Interviewer: An aspartate sits in a loop of our target, ketohydroxyglutarate aldolase from Mycobacteriales, facing an antibody Fv. Both antibody chains and the target are numbered sequentially.

The target: MPDITLTVADDHLANIAAVADAARAAGMRVDQVLDQVGVICGSASDDCASTLRDLDGVDAVEAAATFRLPPPDSRVQ

The starting Fv: VH: EVQLVESGGGLVQPGGSLRLSCSASGFSLRDYSFHWVRQVPGKGLVWISFTSSSGGSIAYADSVRGRFIISRDNAKNTLYLEMNNLRGEDTAVYYCARDRKFDDDWGQGTLVTVSS VL: DIQLTQSPDSLAVSLGERATINCKSSQSSLLFFLLRRRFNWYQQRPGQPPRLLIHWVSNRASGVPDRFSGSGFGTDFTLTITSLQAEDVAIYYCQQRHLVRRTFGQGTKLEIK

The predicted pose of the binder on its target:
Amino acid sequence: MPDITLTVADDHLANIAAVADAARAAGMRVDQVLDQVGVICGSASDDCASTLRDLDGVDAVEAAATFRLPPPDSRVQ
Amino acid sequence: EVQLVESGGGLVQPGGSLRLSCSASGFSLRDYSFHWVRQVPGKGLVWISFTSSSGGSIAYADSVRGRFIISRDNAKNTLYLEMNNLRGEDTAVYYCARDRKFDDDWGQGTLVTVSS
Amino acid sequence: DIQLTQSPDSLAVSLGERATINCKSSQSSLLFFLLRRRFNWYQQRPGQPPRLLIHWVSNRASGVPDRFSGSGFGTDFTLTITSLQAEDVAIYYCQQRHLVRRTFGQGTKLEIK
């Protein structure tokens, strides 16, 4: 299962644990809840990731890559 | 039609108080979180305050904490900013903004002038 | 605290040409790596409130024309406006979010040459 991060909506930050519980119920393996930055880290199948994008309190679901090269640009070395 | 209309701005002396209103139409205030943002005329935008949809989570910029109080009345579909102990640096146009997942909505702003 | 520095402070561009506005975030710590993607651009036309143009670094908000695009690398972010139109005369602000808090750049004034 690919590693993903969930970005939690402003309105749900005080209840980030509940968002994490909903993510687990949807099939995500939750590895870490980073309340200092409003992010939930873990892994999920592609089908689960699609479901997670529609959960209340989830603003984004992204691949949990290390921050990599920016979009293609001549400035990138 | 979605609209946000700020009111209650005006001229006030330093140390005075003022309450701003942000009336919402076309949607229910209770479903959304809100921010207040201000702008000194001719200058940039500065974030002031946040309230969650329930009102259970509230935050302030350091410059206003302890002097400003954000609140909401969902039955009247209105957001408020109570401003106390006003200073010259609080002179600005004050905007309310509705937070949405992929967008936001701003009112037209209301001018607050703090001057002797 | 995050600080956003825009460049240039103002620019004048001919109709139909390209305008480029840059914004640099002071935030470089690993803890805030994920926050860099919560990065927005706003347009403020004369006498109007701000309007969201770009969210999440590169996604256009509803109703924003294709000539507006955003990109970012590290702590450096760019708004590009191609085929400049008269209605694009405005002040442009970058904005970065940390939890519920927002920080705005100082603004860049765009004019027609």
């Amino acid at each position: 299962m690919p590693d993903i991060t969930l970005t939690v909506a402003d309105d749900h930050l005080a209840n980030i644990a509940a968002v994490a519980d909903a993510a687990r119920a949807a099939g995500m393996r939750v590895d870490q809840v980073l309340d200092q930055v409003g992010v939930i880290c873990g892994s999920a199948s592609d089908d689960c990731a699609s479901t997670l994008r529609d959960l209340d309190g989830v603003d984004a679901v992204e691949a949990a890559a290390t921050f990599r090269l920016p979009p293609p640009d001549s400035r990138v070395q | 039609e979605v609209q946000l209309v700020e009111s209650g701005g005006g001229l006030v002396q330093p140390g005075g108080s003022l309450r701003l209103s942000c009336s919402a139409s076309g949607f229910s205030l209770r479903d959304y979180s809100f921010h207040w943002v201000r702008q000194v005329p001719g200058k940039g935008l500065v974030w002031i305050s946040f309230t969650s949809s329930s009102g259970g989570s509230i935050a302030y910029a350091d410059s206003v904490r302890g002097r400003f109080i954000i609140s909401r009345d969902n039955a009247k579909n209105t957001l408020y900013l109570e401003m106390n102990n006003l200073r010259g640096e609080d002179t600005a146009v004050y905007y309310c903004a509705r937070d949405r997942k992929f967008d936001d909505d701003w009112g037209q702003g209301t001018l607050v002038t703090v001057s002797s | 605290d995050i600080q956003l520095t825009q460049s240039p402070d103002s620019l004048a561009v001919s109709l139909g040409e390209r305008a480029t506005i840059n914004c640099k975030s002071s935030q470089s710590s690993l803890l805030f790596f994920l926050l860099r993607r919560r990065f927005n651009w706003y347009q403020q036309r004369p006498g109007q409130p701000p309007r969201l143009l770009i969210h999440w670094v590169s996604n256009r908000a509803s109703g924003v024309p294709d000539r507006f695009s955003g990109s970012g690398f590290g702590t450096d972010f760019t708004l590009t406006i191609t085929s400049l139109q008269a209605e694009d005369v405005a002040i442009y602000y970058c904005q970065q979010r940390h939890l519920v808090r927002r920080t705005f750049g100082q603004g860049t004034k765009l004019e027609i040459k």

What surrounds that aspartate?

Designer: Target D10 lies among light-chain R97, V100 and R102 and heavy-chain F50 and D99. All structures and outcomes here are computed, so real binding may differ.

Interviewer: The first candidate is light-chain F32W, in CDR-L1, where phenylalanine rests against target V37. What happens?

Designer: It is predicted to be tolerated. The pose shifts and tryptophan finds no lasting contact, suggesting that this particular packing is dispensable. The starting design remains the current lead.

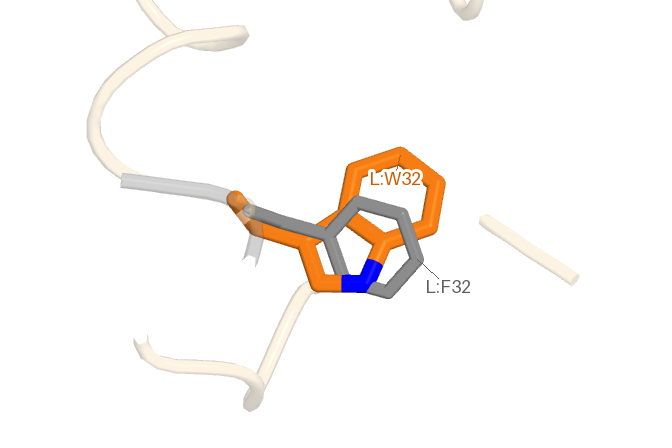
Light-chain F32W, with the old binder overlaid on the new pose: old side chains are gray, new ones orange and target residues blue, though none is near enough to appear here. Throughout, dashed lines are the polar contacts of just the one model drawn; some don't hold up in repeat predictions, and the text doesn't count them.

Interviewer: Light-chain R97, in CDR-L3, forms a salt bridge with target D10. What about R97S?

Designer: Predicted binding is reduced. Serine makes no consistent contact, and light-chain R38 leaves target T7 and D59 to pair with D10. Heavy-chain K101 also loses its hydrogen bond to target R53's backbone. Covering D10 seems to cost contacts elsewhere.

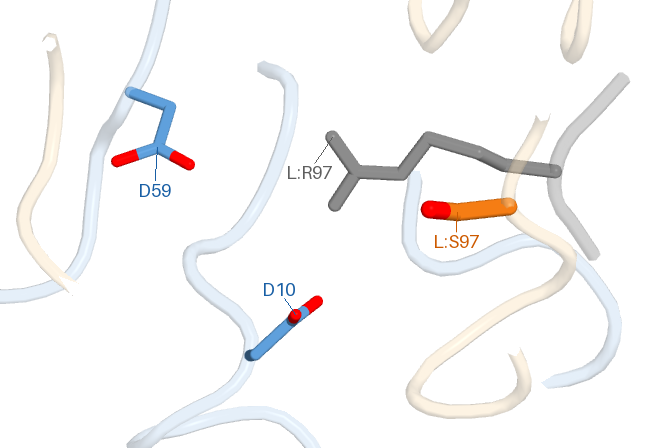
Light-chain R97S with target D10 and D59.

Interviewer: Light-chain R102 also pairs with D10. How does R102Y fare?

Designer: It is a far poorer predicted binder, with no reliable placement on the target. Tyrosine can donate a hydrogen bond but lacks the positive charge that probably matters here.

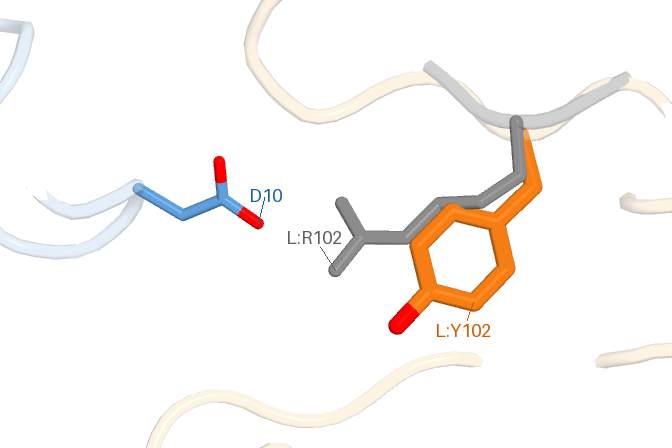
Light-chain R102Y, overlaid on the earlier pose, with target D10.

Interviewer: And heavy-chain F50Q, replacing the CDR-H2 ring that lies against D10?

Designer: That is predicted to be severely damaging, leaving the pose uncertain. The ring may form a firm wall around the aspartate that flexible glutamine cannot supply.

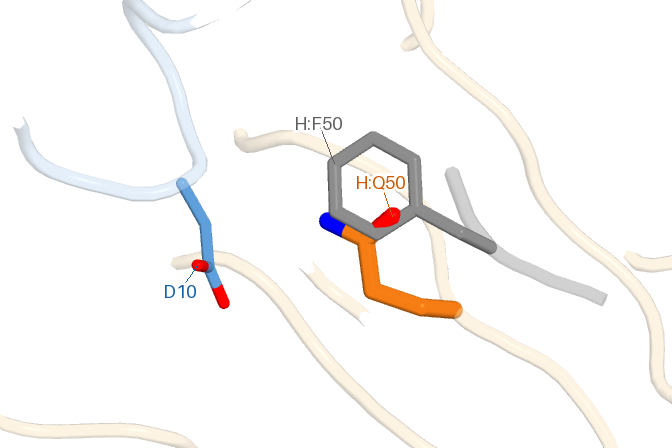
Heavy-chain F50Q with target D10.

Interviewer: Light-chain V100 touches D10 too. What does V100N do?

Designer: Predicted binding is sharply reduced, and no dependable arrangement emerges. Although its neighbour is charged, this position seems to need valine's branched, nonpolar shape.

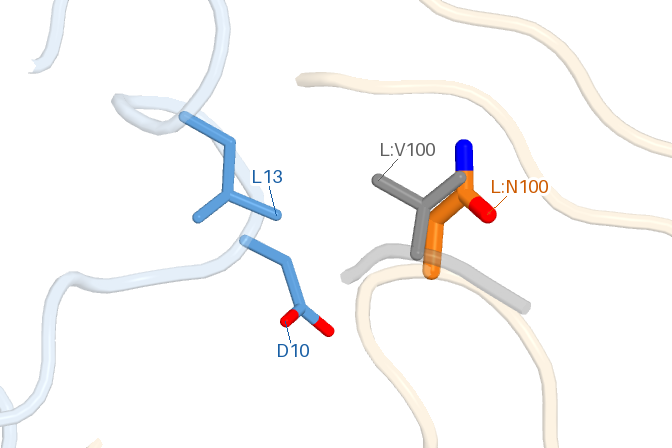
Light-chain V100N with target D10 and L13.

Interviewer: Heavy-chain S53, in CDR-H2, hydrogen-bonds to target D11 through both backbone and side chain. What about S53I?

Designer: It is a much poorer predicted binder, without a trustworthy pose. Isoleucine removes the hydroxyl, and its bulk may keep D11 from the backbone.

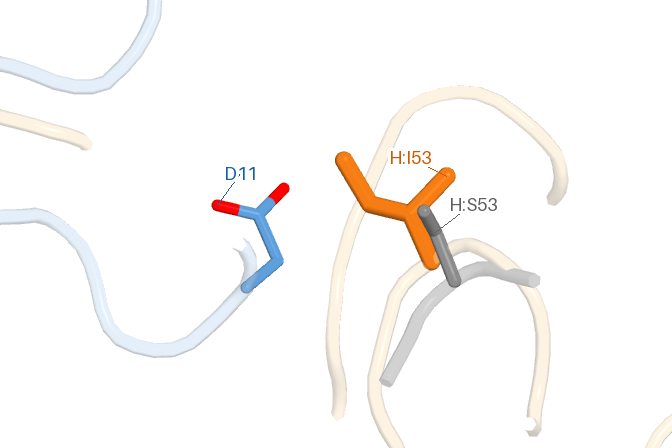
Heavy-chain S53I with target D11.

Interviewer: Light-chain W56, in CDR-L2, covers target T7 and A60. What follows from W56P?

Designer: The edit is predicted to be highly damaging, and the complex is left unresolved. Proline removes a broad surface from the target's strands and may also distort the loop.

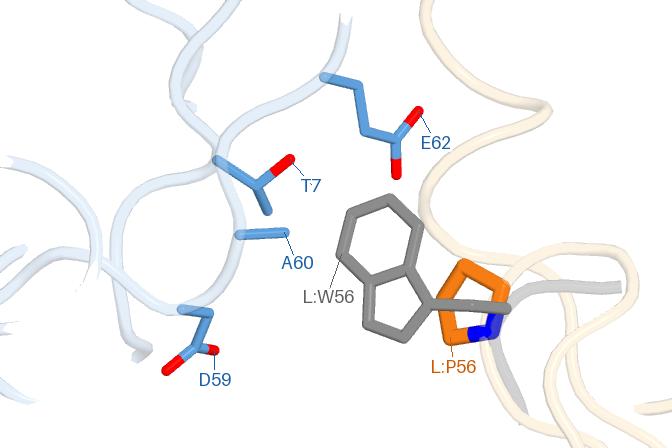
Light-chain W56P with target T7, D59, A60 and E62.

Interviewer: Next come light-chain R38S and R97K together. R38 touches target T7 and pairs with D59, while R97 pairs with D10.

Designer: Predicted binding is greatly reduced, with no convincing pose. Serine drops a charge, and lysine keeps one but changes its hydrogen-bonding geometry. Either or both could be responsible.

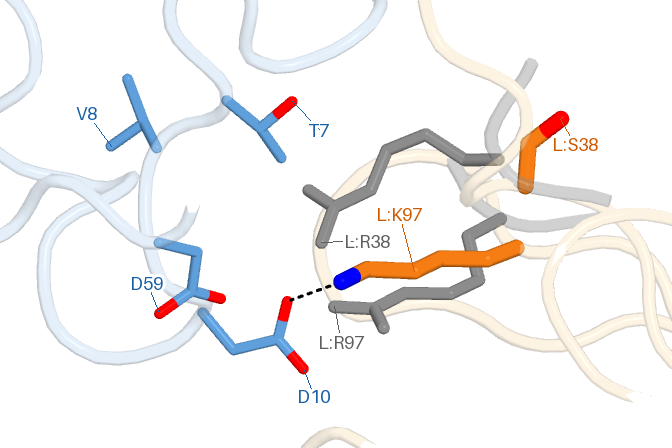
Light-chain R38S and R97K with target T7, V8, D10 and D59.

Interviewer: What about light-chain R37K, where the CDR-L1 arginine lies against target E62 and forms a salt bridge?

Designer: Predicted binding is essentially unchanged, so the current lead stays. Lysine still touches E62 without the bridge, which suggests that a long, positive side chain nearby is enough.

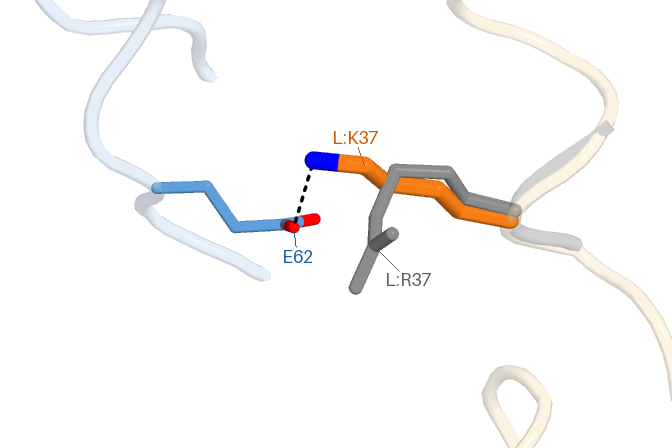
Light-chain R37K with target E62, the old binder overlaid on the new pose.

Interviewer: Now light-chain F32V with L99R. Both original residues contact target V37, and L99, in CDR-L3, also meets L13 and Q36.

Designer: The pair is predicted to be very damaging, and no credible pose forms. Putting a charge against a largely nonpolar patch is a plausible cause, but the edits are not separated.

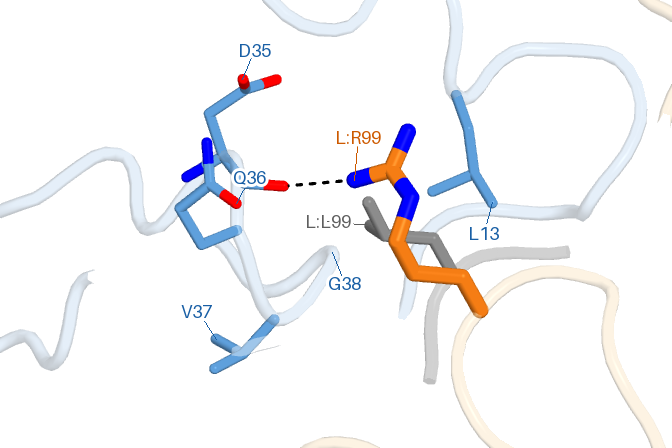
Light-chain L99R with target L13, D35, Q36, V37 and G38.

Interviewer: Back at heavy-chain S53, the hydrogen-bond partner of target D11, how does S53Y do?

Designer: This is a far poorer predicted binder, with its placement uncertain. Tyrosine has a hydroxyl, but holds it much farther out. Together with isoleucine, it suggests that this position needs to stay small.

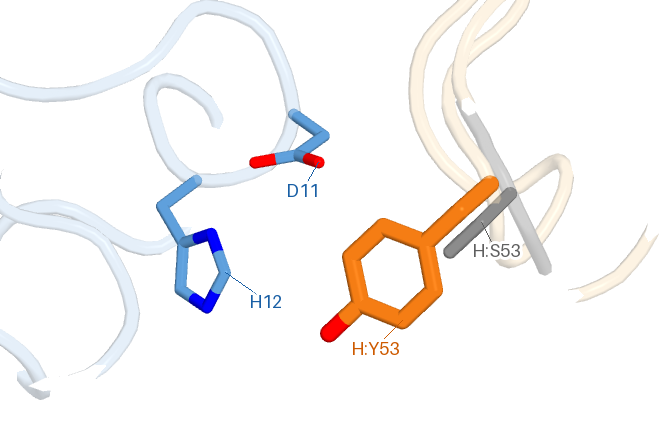
Heavy-chain S53Y with target D11 and H12.

Interviewer: Consider light-chain F33Y and L34Y, in CDR-L1. F33 only grazes target A65 and F67, and the antibody's L34 just brushes the target's own L34.

Designer: Predicted binding is improved, and this becomes the current lead. The pose shifts, with Y33 hydrogen-bonding to target A64's backbone and Y34 lying across target L34, V37, V39 and C41. The new hydroxyl and fuller hydrophobic coverage may both help, though neither edit can take the credit alone.

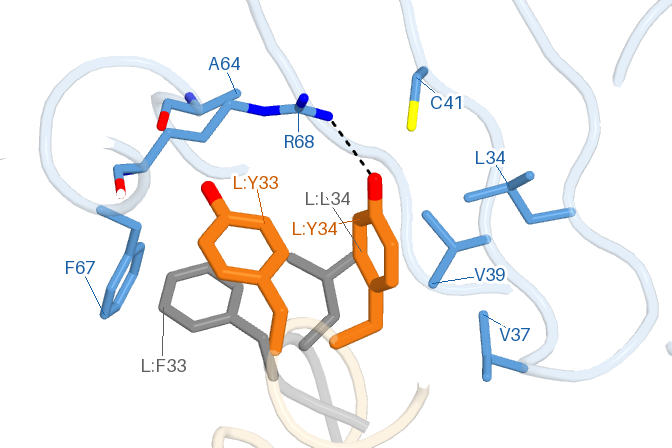
Light-chain L34Y and F33Y with target L34, V37, V39, C41, A64, F67 and R68.

Interviewer: On that design, what about light-chain R36M? The arginine makes only glancing contact with target F67.

Designer: It is predicted to be tolerated, and the current lead is kept. The pose moves and methionine has no persistent partner, so this position probably contributes little.

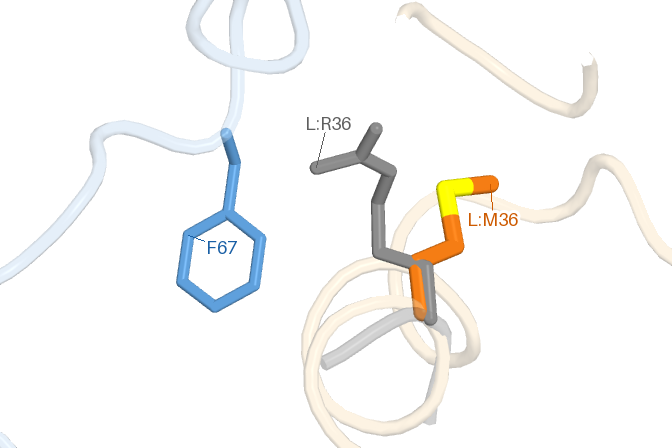
Light-chain R36M with target F67.

Interviewer: Then light-chain Y33V and Y34I, replacing the hydrogen bond to target A64 and the ring over target L34, V37, V39 and C41?

Designer: Predicted binding is markedly reduced. In a shifted pose, V33 has no stable contact, I34 touches target V39 and F67, and light-chain L35 loses target V37. These shorter, branched side chains apparently cannot cover the same surface, though their separate effects are unknown.

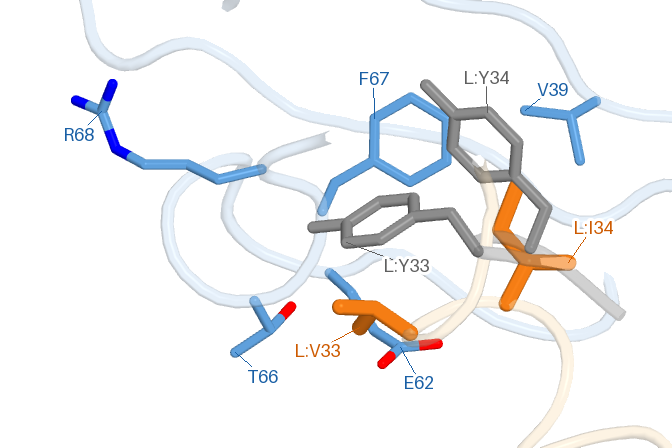
Light-chain Y34I and Y33V with target V39, E62, T66, F67 and R68, the old binder overlaid on the new pose.

Interviewer: Heavy-chain D99, in CDR-H3, sits close to the similarly charged target D10. What does D99N do?

Designer: It is predicted to be advantageous and joins the current lead. Asparagine touches D10 and hydrogen-bonds to it, probably turning repulsion into attraction with little change in size. Heavy-chain S33 gains contact with target D11, while heavy-chain K101 loses its hydrogen bond to target V58's backbone.

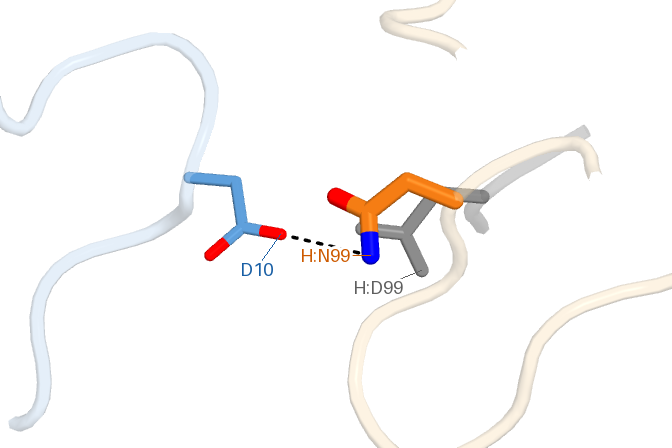
Heavy-chain D99N with target D10.

Interviewer: And light-chain V100G with R102Q, where valine packs against D10 and arginine forms a salt bridge with it?

Designer: That candidate is a much poorer predicted binder, lacking any reliable pose. It removes packing and charge together. The blame cannot be divided, but the result agrees with the earlier single edits at both positions.

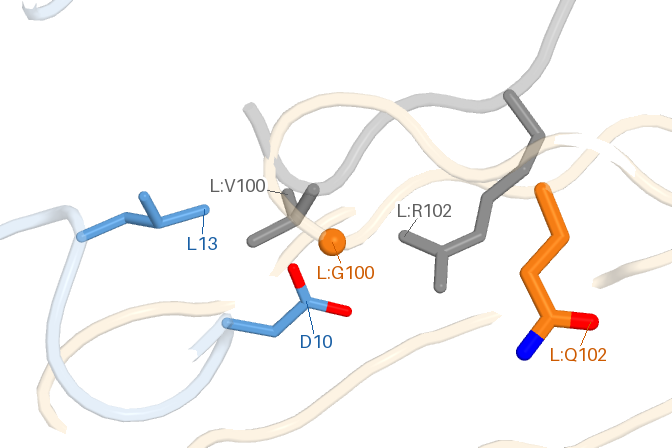
Light-chain V100G and R102Q with target D10 and L13.

Interviewer: Which design comes out best overall?

Designer: The one carrying light-chain F33Y and L34Y plus heavy-chain D99N. It is a better predicted binder than the start, with moderate confidence in its interface. In this model, light-chain Y33 rests against target L69 instead of bonding to A64, so that hydrogen bond is uncertain.

Its sequence is: VH: EVQLVESGGGLVQPGGSLRLSCSASGFSLRDYSFHWVRQVPGKGLVWISFTSSSGGSIAYADSVRGRFIISRDNAKNTLYLEMNNLRGEDTAVYYCARNRKFDDDWGQGTLVTVSS VL: DIQLTQSPDSLAVSLGERATINCKSSQSSLLFYYLRRRFNWYQQRPGQPPRLLIHWVSNRASGVPDRFSGSGFGTDFTLTITSLQAEDVAIYYCQQRHLVRRTFGQGTKLEIK

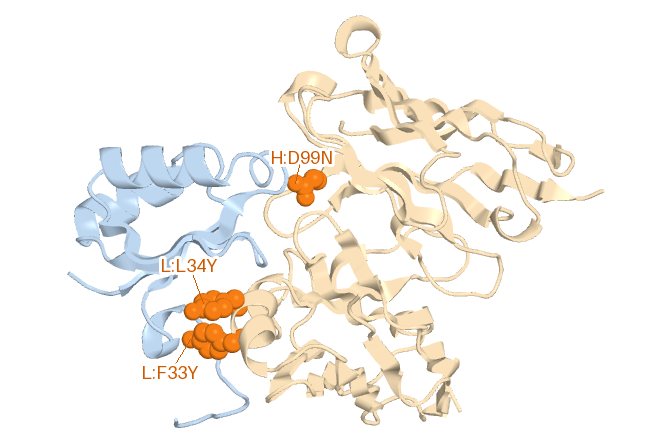
The final complex, with the target pale blue, the binder pale orange and side chains that differ from the start as orange spheres.

Interviewer: So what does this target want from a binder?

Designer: The predictions favor enclosing target D10 with positive charge from light-chain R97 and R102, packing from light-chain V100 and heavy-chain F50, and a neutral hydrogen-bond partner at heavy-chain 99. Target D11 suits a small serine at heavy-chain 53, and the target's strands suit the broad ring of light-chain W56.

They also favor tyrosines at light-chain 33 and 34 as a pair, the latter covering the hydrophobic patch around target V37 and V39. Light-chain L99 against target L13 and V37, and light-chain R38 beside target D59, look worth keeping, though each is changed only alongside another edit. Light-chain 32, 36 and 37 allow some variation.

The changes to avoid, according to the predictions, are placing negative charge beside D10, stripping away its arginines or nonpolar walls, crowding D11, putting proline at light-chain 56, and shrinking both tyrosines.